# Mutational analysis of a minibinder against bacterial CMP deaminase

The starting design was a 78-residue minibinder that lay across a loop-rich surface of its target, a bacterial CMP deaminase.

Target sequence: MKDELTWDELFILQASLIAQKSKDPSTKVGCVIVNDDNVILSTGFNGFPRGIEEDWNDRWKRPEKYHWVEHAERNAIFNAARVGVSLNNSRAYLNWEPKPCADCTRALIQAGIKEVIGPNRPFAGVGAGKHYSIEHAEQMLREAGVRVRYFDLPPDLSEPPF

Starting binder sequence: MASVFAIQRDGVLSIKDTLGQKFEVENGVVIDLNKDKVVARLPNVEPLDADVLKEDGKDVLNIYPAGEDEPIAKVVLD

Folding the sequences together gives this model.
């Protein structure tokens, strides 16, 4: 065992831990936003907005869930907004491959986030093209100069904690 | 509420749920890896994704063509 986790390992694992708060029956996503000093500025996980009843199985069925659920990335951004923390020039870590949907991509760009990082862990539902465009998201990231970085986790860290 | 961790890679959907169950879907065949048994068949469509929902008090694994709202296979987990 090495002496300590790298920063990338730490923040991806923390995104995985934050994701455990999600009640999504399909994919639990976490997001950790950090600054250049490796200070965590915000976190978020996918789920219904605060105060919205999540314990209704029918609301989690497709396609109904897409009217209720907020993405981890946007939740992390809005959590920062709630407490008055700037995300300018920050970087965002996901517990899944760094392919944010178009809606999340627009939010990341407008918040001033300069880099999105995630593991080589393919997302089975890849923003479900029918509901979100990955192609437009990738184009916007390129045009805005937001870096996308895949980070290879060691084998013993590559599975979810459950 | 049960959930899944599912990865679609190189034509294989690998599924692990929060109840400790493991499945693979390859070439239209759903295999329960813990039991080493075929538990469902579906059209050979890629990419796929999955969820687990309660249906009549039982946990049900649903498998979808990616981007679709209707499952093409269901596996009762109880």
């Amino acid at each position: 065992m090495k002496d300590e986790l790298t920063w990338d390992e730490l923040f991806i694992l923390q995104a995985s831990l934050i994701a455990q708060k999600s009640k999504d029956p399909s994919t639990k996503v976490g997001c950790v936003i950090v600054n250049d000093d490796n200070v965590i500025l915000s976190t978020g996980f996918n789920g219904f907005p605060r105060g919205i009843e999540e314990d209704w199985n029918d609301r989690w069925k497709r396609p109904e869930k897409y009217h209720w659920v907020e993405h981890a990335e946007r939740n992390a951004i809005f959590n920062a907004a709630r407490v008055g923390v700037s995300l300018n020039n920050s970087r965002a870590y996901l517990n899944w491959e760094p392919k944010p949907c178009a809606d999340c991509t627009r939010a990341l760009i407008q918040a001033g986030i300069k880099e999105v990082i995630g593991p080589n862990r393919p997302f089975a539902g890849v923003g479900a093209g029918k509901h979100y465009s990955i192609e437009h998201a990738e184009q916007m990231l390129r045009e805005a100069g937001v870096r996308v970085r895949y980070f290879d986790l060691p084998p013993d860290l590559s599975e979810p904690p459950f | 509420m049960a959930s899944v961790f599912a990865i679609q890679r190189d034509g294989v959907l690998s599924i692990k749920d929060t109840l400790g169950q493991k499945f693979e879907v390859e070439n239209g065949v759903v295999i329960d890896l813990n039991k080493d048994k075929v538990v469902a068949r579906l059209p050979n469509v890629e990419p796929l994704d999955a969820d687990v929902l309660k249906e009549d008090g039982k946990d049900v694994l649903n498998i979808y063509p990616a981007g679709e709202d209707e499952p093409i296979a269901k596996v009762v987990l109880d």

All structures and binding effects here were computed rather than measured, and are best read as informed estimates.

Binder strands 1 and 6 formed most of the interface. In strand 1, Val4 made a backbone hydrogen bond with target Pro25, while Phe5 rested against target Trp96, Arg121, Pro160 and Phe162. In strand 6, Asp49 and Asp51 formed salt bridges with target Arg62, and Leu53 contacted target Pro25, Trp60 and Lys61. Each mutant was built from, and compared with, the best binder so far, termed the parent.

## 1. A6T and Q8V

A6T with Q8V sharply lowered predicted binding, and the parent was retained. No reliable pose emerged, so the new contacts were unknown. In strand 1 of the parent, Ala6 had grazed target Trp96, Pro122 and Ala124, and Gln8 had rested on target Ala124. Both replacements branch next to the backbone and may have crowded this stretch.

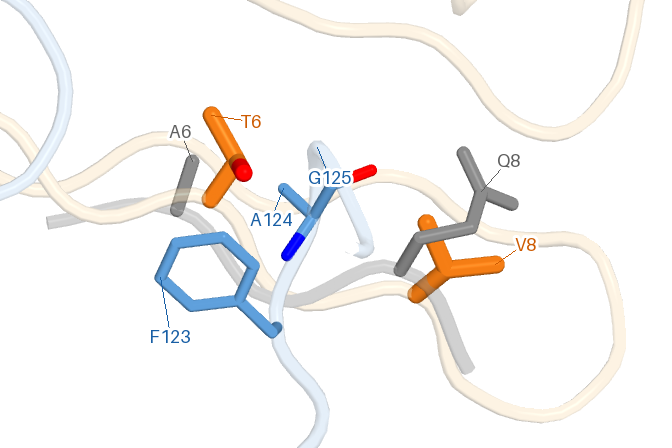
A6T and Q8V laid onto the parent's pose near target Phe123, Ala124 and Gly125, with old side chains gray, new ones orange and target residues blue. The close-ups each come from a single predicted structure, whose polar contacts are dashed; the discussion ignores those that don't recur across predictions.

## 2. D49V and K54M

Compared with the parent, the binder carrying D49V and K54M showed a large loss of predicted affinity and was discarded. It could not be placed with confidence. Binder Asp49 had paired with target Arg62, a salt bridge that valine cannot form. Binder Lys54 had bonded to target Asn57 through its backbone, which methionine shares, making the lost acid the likelier cause.

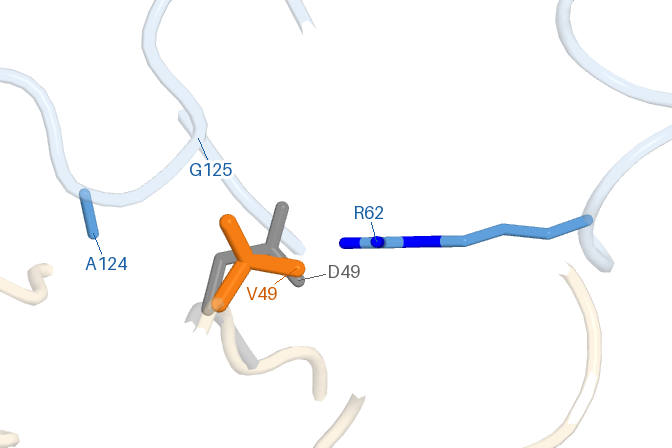
D49V laid onto the parent's pose near target Arg62, Ala124 and Gly125.

## 3. D17T, I31V and L42M

The D17T/I31V/L42M mutant was predicted to engage the target more strongly than the parent did, and became the new parent. Binder Thr17 in strand 2 only brushed target Phe162, as the aspartate had, and positions 31 and 42 made no consistent target contact before or after. Binder Glu68 lost its salt bridge with target Lys130. These contacts did not explain the gain.

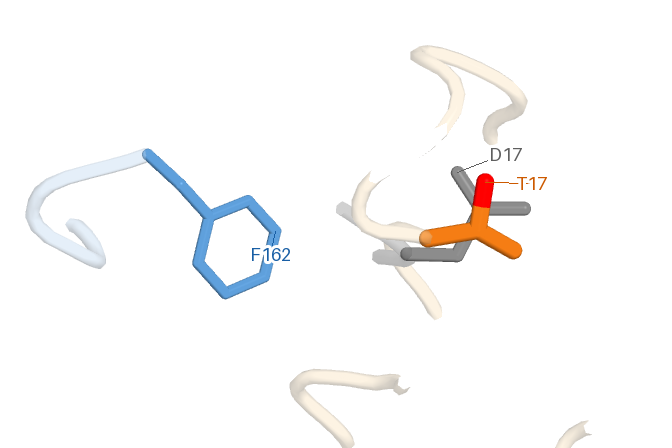
D17T beside target Phe162.

## 4. M1S and V4F

M1S with V4F weakened predicted binding and was not kept. Serine gave up the contact between binder Met1 and target Trp60. Binder Phe4 still touched target Ser26 but lacked the valine's backbone hydrogen bond with target Pro25, and binder Ser3 lost its hold on target Asp24 and Pro25. The bulky ring may have displaced the start of strand 1, and a new bond from binder Asp49 to the backbone of target Val126 evidently did not compensate.

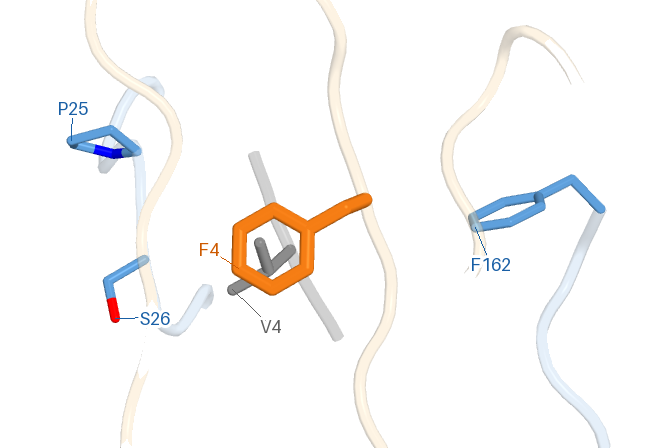
V4F near target Pro25, Ser26 and Phe162.

## 5. F5Y and L53F

F5Y with L53F greatly weakened modelled binding to the target, so the parent stood. Binder Tyr5 kept the phenylalanine's partners and added a hydrogen bond to target Arg121. Binder Phe53 kept the leucine's partners and also reached target Asn57, which lost its bond to the backbone of binder Lys54. The added contacts may have come at the cost of a strained fit, although they left the size of the decline unexplained.

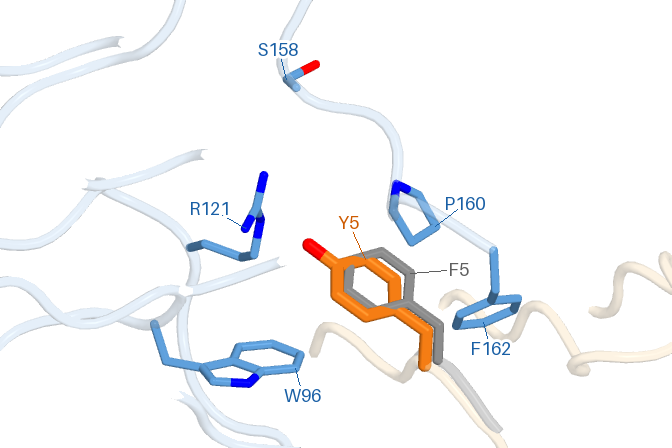
F5Y among target Trp96, Arg121, Ser158, Pro160 and Phe162.

## 6. Q8Y and L53I

The Q8Y/L53I mutant was judged a severely impaired binder in the predictions and was dropped. Its pose was uncertain. Binder Gln8 had made only glancing contact with target Pro122 and Ala124, whereas binder Leu53 had sat against target Pro25, Trp60 and Lys61. Isoleucine is similarly hydrophobic but branches earlier and may have fitted that patch poorly; the tyrosine could also have contributed.

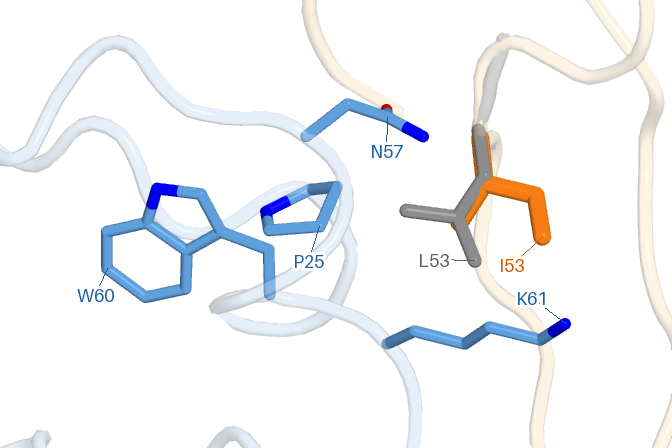
L53I laid onto the parent's pose near target Pro25, Asn57, Trp60 and Lys61.

## 7. V4A, T18S and M42I

Predicted binding moved downward with V4A, T18S and M42I, and none was carried forward. Binder Ala4 kept the backbone bond with target Pro25 but no longer contacted target Ser26. Binder Ser18, lacking threonine's methyl group, scarcely reached target Phe162, while position 42 stayed out of contact. Binder Ser3 also lost its bonds to the target backbone, and binder Ile7 left target Pro122. Trimming the side chains probably loosened the packing.

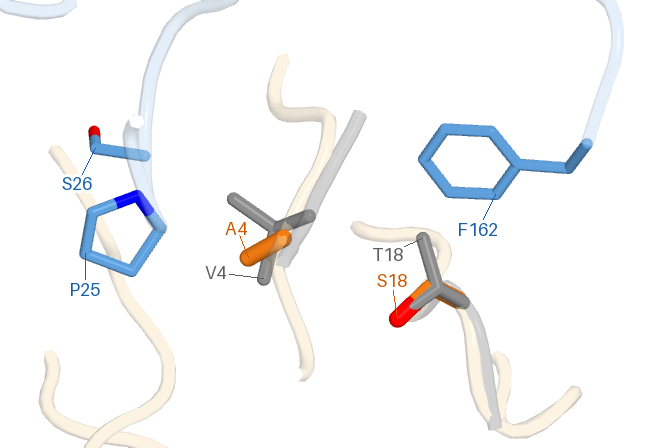
V4A and T18S near target Pro25, Ser26 and Phe162.

## 8. A6E and R9Q

Relative to the parent, the binder with A6E and R9Q suffered a steep fall in computed affinity and was rejected. No dependable pose was obtained. Binder Arg9 had bonded to the backbone of target Asn120 and lain against target Pro122, a reach that the shorter glutamine may have lacked. Glutamate at binder position 6 also introduced bulk and charge near the largely nonpolar target Trp96, Pro122 and Ala124.

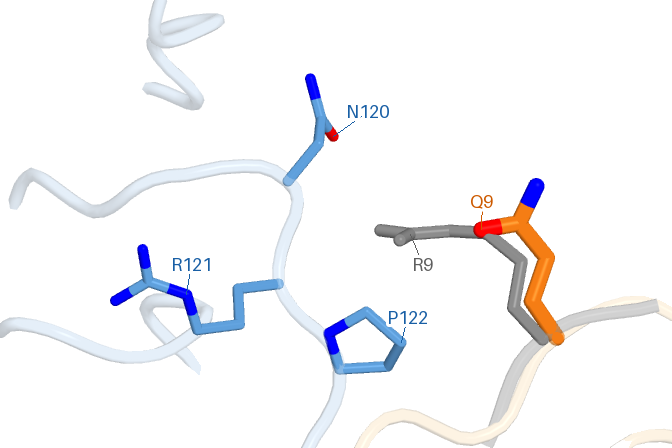
R9Q laid onto the parent's pose near target Asn120, Arg121 and Pro122.

## 9. L48Y and L53I

The L48Y/L53I mutant was expected to engage the target far less strongly than the parent, which was retained. Its placement was unresolved. Binder Leu48 in strand 6 had only skimmed target Ala124 and Gly125, and tyrosine may have been too large there. This second decline involving L53I added to the suspicion that target Pro25, Trp60 and Lys61 preferred leucine, although the mutation was never tested alone.

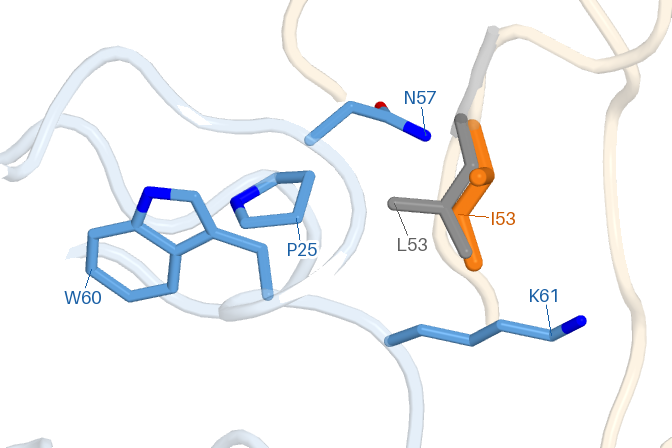
L53I laid onto the parent's pose, facing target Pro25, Asn57, Trp60 and Lys61.

## 10. Q21N and K37E

Q21N with K37E improved predicted binding, and both were adopted. These binder positions, in strands 3 and 5, had no persistent target contact in either form. Elsewhere, binder Lys16 exchanged its hydrogen bond to the backbone of target Phe162 for a salt bridge with target Glu159 and packing on target Pro160. That charge pairing may have helped, but its link to the mutations was unclear.

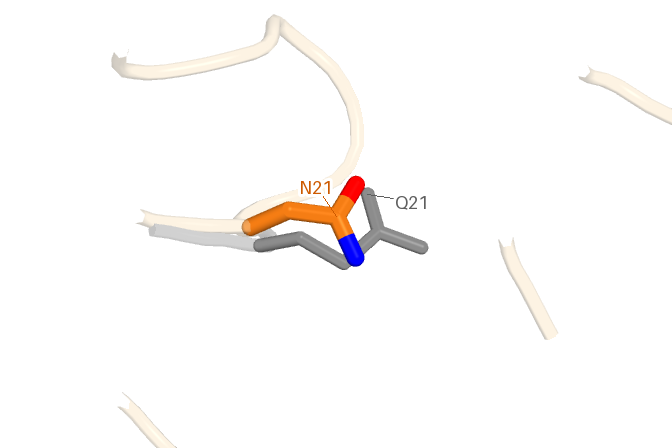
Q21N, with no target residue near enough to be drawn.

## 11. S3W and K16F

S3W with K16F markedly weakened predicted binding to the target and was set aside. Both aromatic rings reached target Phe162. However, binder Trp3 lost the serine's hydrogen bond to the backbone of target Asp24, and binder Phe16 could not pair with target Glu159. Binder Met1, Ile7 and Arg9 also slipped off target Trp60, Trp96 and Pro122, respectively. Extra hydrophobic surface was apparently a poor substitute for the polar contacts.

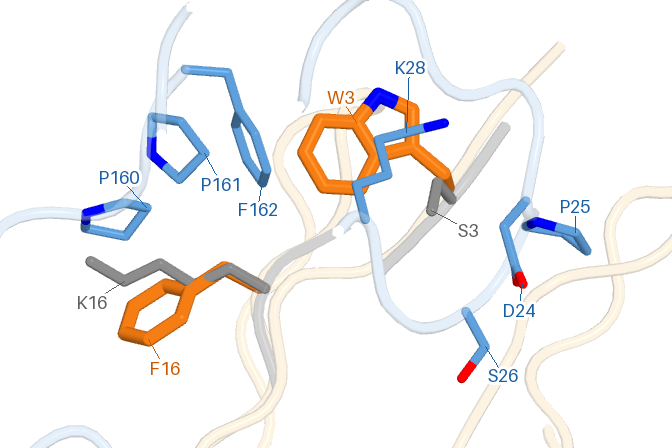
S3W and K16F near target Asp24, Pro25, Ser26, Lys28, Pro160, Pro161 and Phe162.

## 12. L13F and S14T

The L13F/S14T mutant emerged as an improved binder in the predictions and replaced the parent. In strand 2, Leu13 had lightly touched target Ala124, but neither Phe13 nor Thr14 made lasting target contact. Binder Ile7 left target Trp96, and binder Ala66 left target Gly125. The interface therefore offered no explanation, though both new residues favor β-strands and might have steadied the fold.

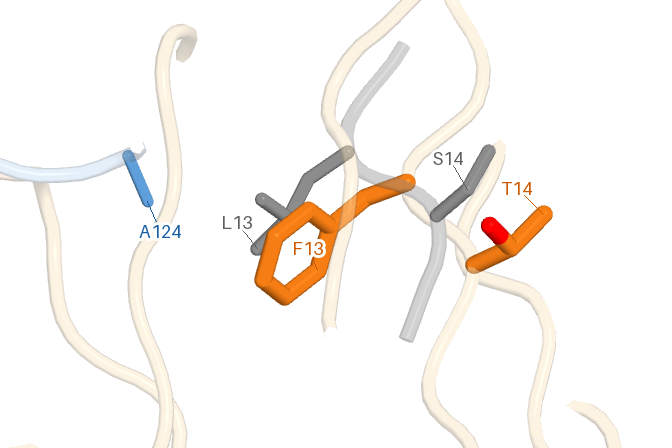
L13F and S14T near target Ala124.

## 13. A6V and D69Q

Computed binding dropped steeply with A6V and D69Q, leaving the parent in place. The mutant had no trustworthy pose. Binder Asp69, in a loop, had formed a salt bridge with target Lys130 and a hydrogen bond with target His131, while resting on target Arg62 and Pro63. Neutral glutamine removed the charge that suited this basic patch. Valine also enlarged binder Ala6 near target Trp96, so either mutation could have been responsible.

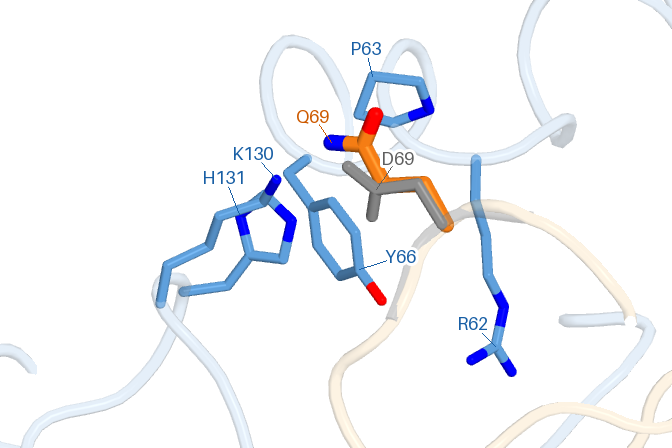
D69Q laid onto the parent's pose near target Arg62, Pro63, Tyr66, Lys130 and His131.

## 14. V4T and Q8F

Compared with the parent, the binder carrying V4T and Q8F gained predicted affinity and was carried forward. Binder Thr4 shifted its backbone hydrogen bond from target Pro25 to Ser26, and its hydroxyl also bonded to the Ser26 backbone. Binder Phe8, like the glutamine, only grazed target Pro122. Binder Ile7 regained target Trp96 and the backbone of binder Ala50 bonded to target Arg62, while binder Ser3 lost its bond to target Pro25. Threonine plausibly helped by adding a polar group to a valine-like shape, though its effect was not isolated.

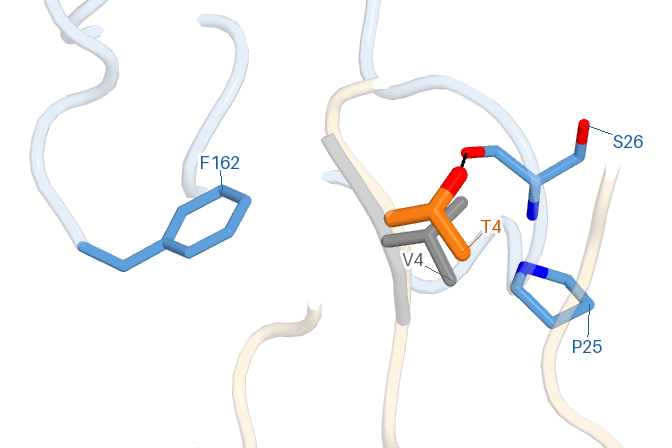
V4T near target Pro25, Ser26 and Phe162.

## 15. K16Y and T18V

The K16Y/T18V mutant was predicted to engage the target much more weakly than the parent and was abandoned. Its binding mode could not be established. Tyrosine removed the positive charge through which binder Lys16 had paired with target Glu159, echoing K16F. Valine preserved the shape of binder Thr18, which had rested on target Phe162, but removed its hydroxyl. Either loss may have mattered.

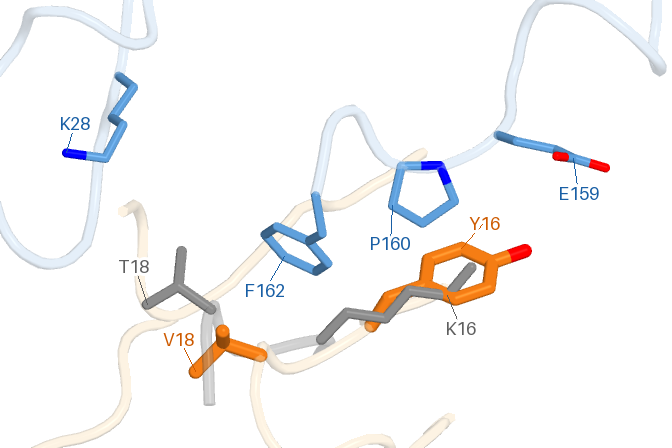
K16Y and T18V laid onto the parent's pose near target Lys28, Glu159, Pro160 and Phe162.

## 16. T4S, R9K and Y64L

T4S, R9K and Y64L together greatly weakened modelled binding and were not retained. Binder Ser4 bonded to the backbone of target Pro25 instead of Ser26. Binder Lys9 kept the arginine's charge but lost target Asn120 and Pro122, suggesting that the guanidinium group mattered. Binder Leu64 in strand 7 still touched target Arg62. Binder Ile7 lost target Pro122 and binder Ala50 lost its bond to target Arg62, and new contacts with target Ala124 and Gly125 apparently did not make up the difference.

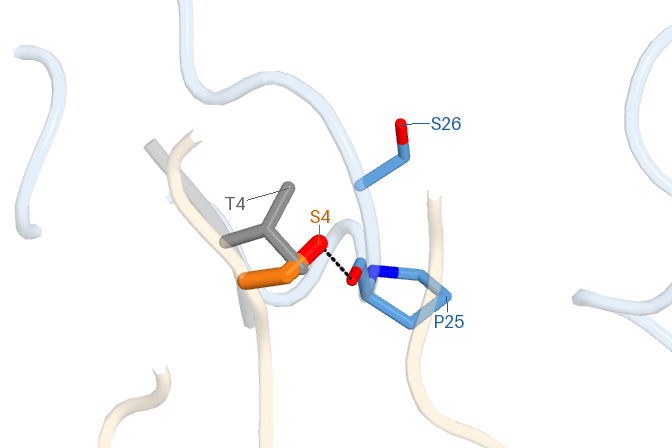
T4S beside target Pro25 and Ser26.

## 17. F5Y, F13Y and D51E

F5Y, F13Y and D51E severely weakened predicted binding to the target, and the parent remained. No convincing pose was found. Binder Asp51 had sat against target Pro25 and Ser26 while pairing with target Arg62, and the longer glutamate may have misplaced that charge. Binder Phe13 had hardly touched target Ala124. F5Y again accompanied a large decline, hinting that a hydroxyl was unwelcome among target Trp96, Arg121, Pro160 and Phe162.

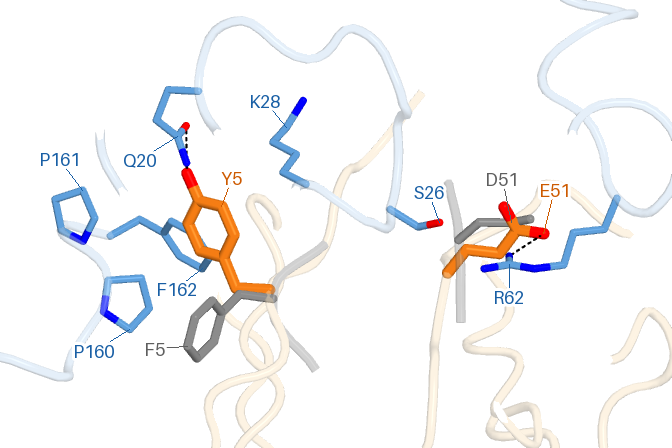
F5Y and D51E near target Gln20, Ser26, Lys28, Arg62, Pro160, Pro161 and Phe162.

## The best design and the target's preferences

The best design was mutant 14, which had accumulated V4T, Q8F, L13F, S14T, D17T, Q21N, I31V, K37E and L42M. It was predicted to bind far better than the starting design, with a confidently modelled interface.

Final binder sequence: MASTFAIFRDGVFTIKTTLGNKFEVENGVVVDLNKDEVVARMPNVEPLDADVLKEDGKDVLNIYPAGEDEPIAKVVLD

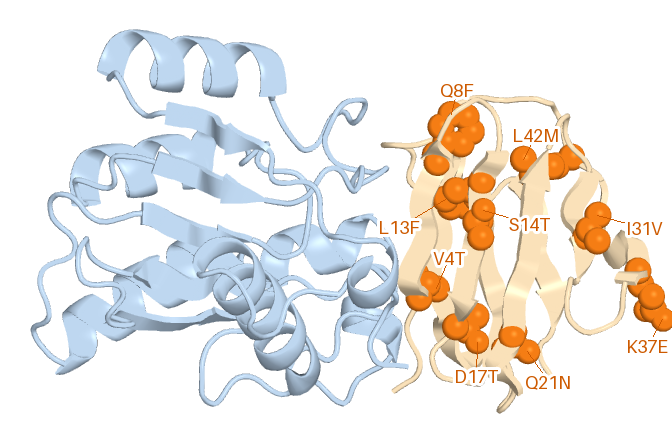
The final complex, with the target pale blue, the binder pale orange and side chains differing from the start shown as orange spheres.

Because mutations were always tested together, preferences at single positions remained inferences. The predictions favored hydrogen bonding to the target's Asp24–Ser26 loop through binder Ser3, Thr4, Ala50 and Val52, with threonine the best residue tried at position 4. They favored binder Phe5 and Ile7 against the surface around target Trp96 and Arg121, Thr18 on target Phe162, and Leu53 against target Pro25, Trp60 and Lys61. Among charged residues, they favored binder Asp49 and Asp51 at target Arg62, Asp69 at target Lys130, Lys16 at target Glu159, and Arg9 reaching the backbone of target Asn120.

The predictions disfavored mutants that enlarged binder Ala6, placed aromatic rings at positions 3, 4 or 16, or neutralized the interface aspartates. Even conservative mutations such as F5Y, R9K, D51E and L53I appeared only in much weaker predicted binders. Overall, the predictions favored preserving the shape and charge of the central contacts, refining the hydrogen bonding at position 4, and varying positions at or beyond the edge of the interface.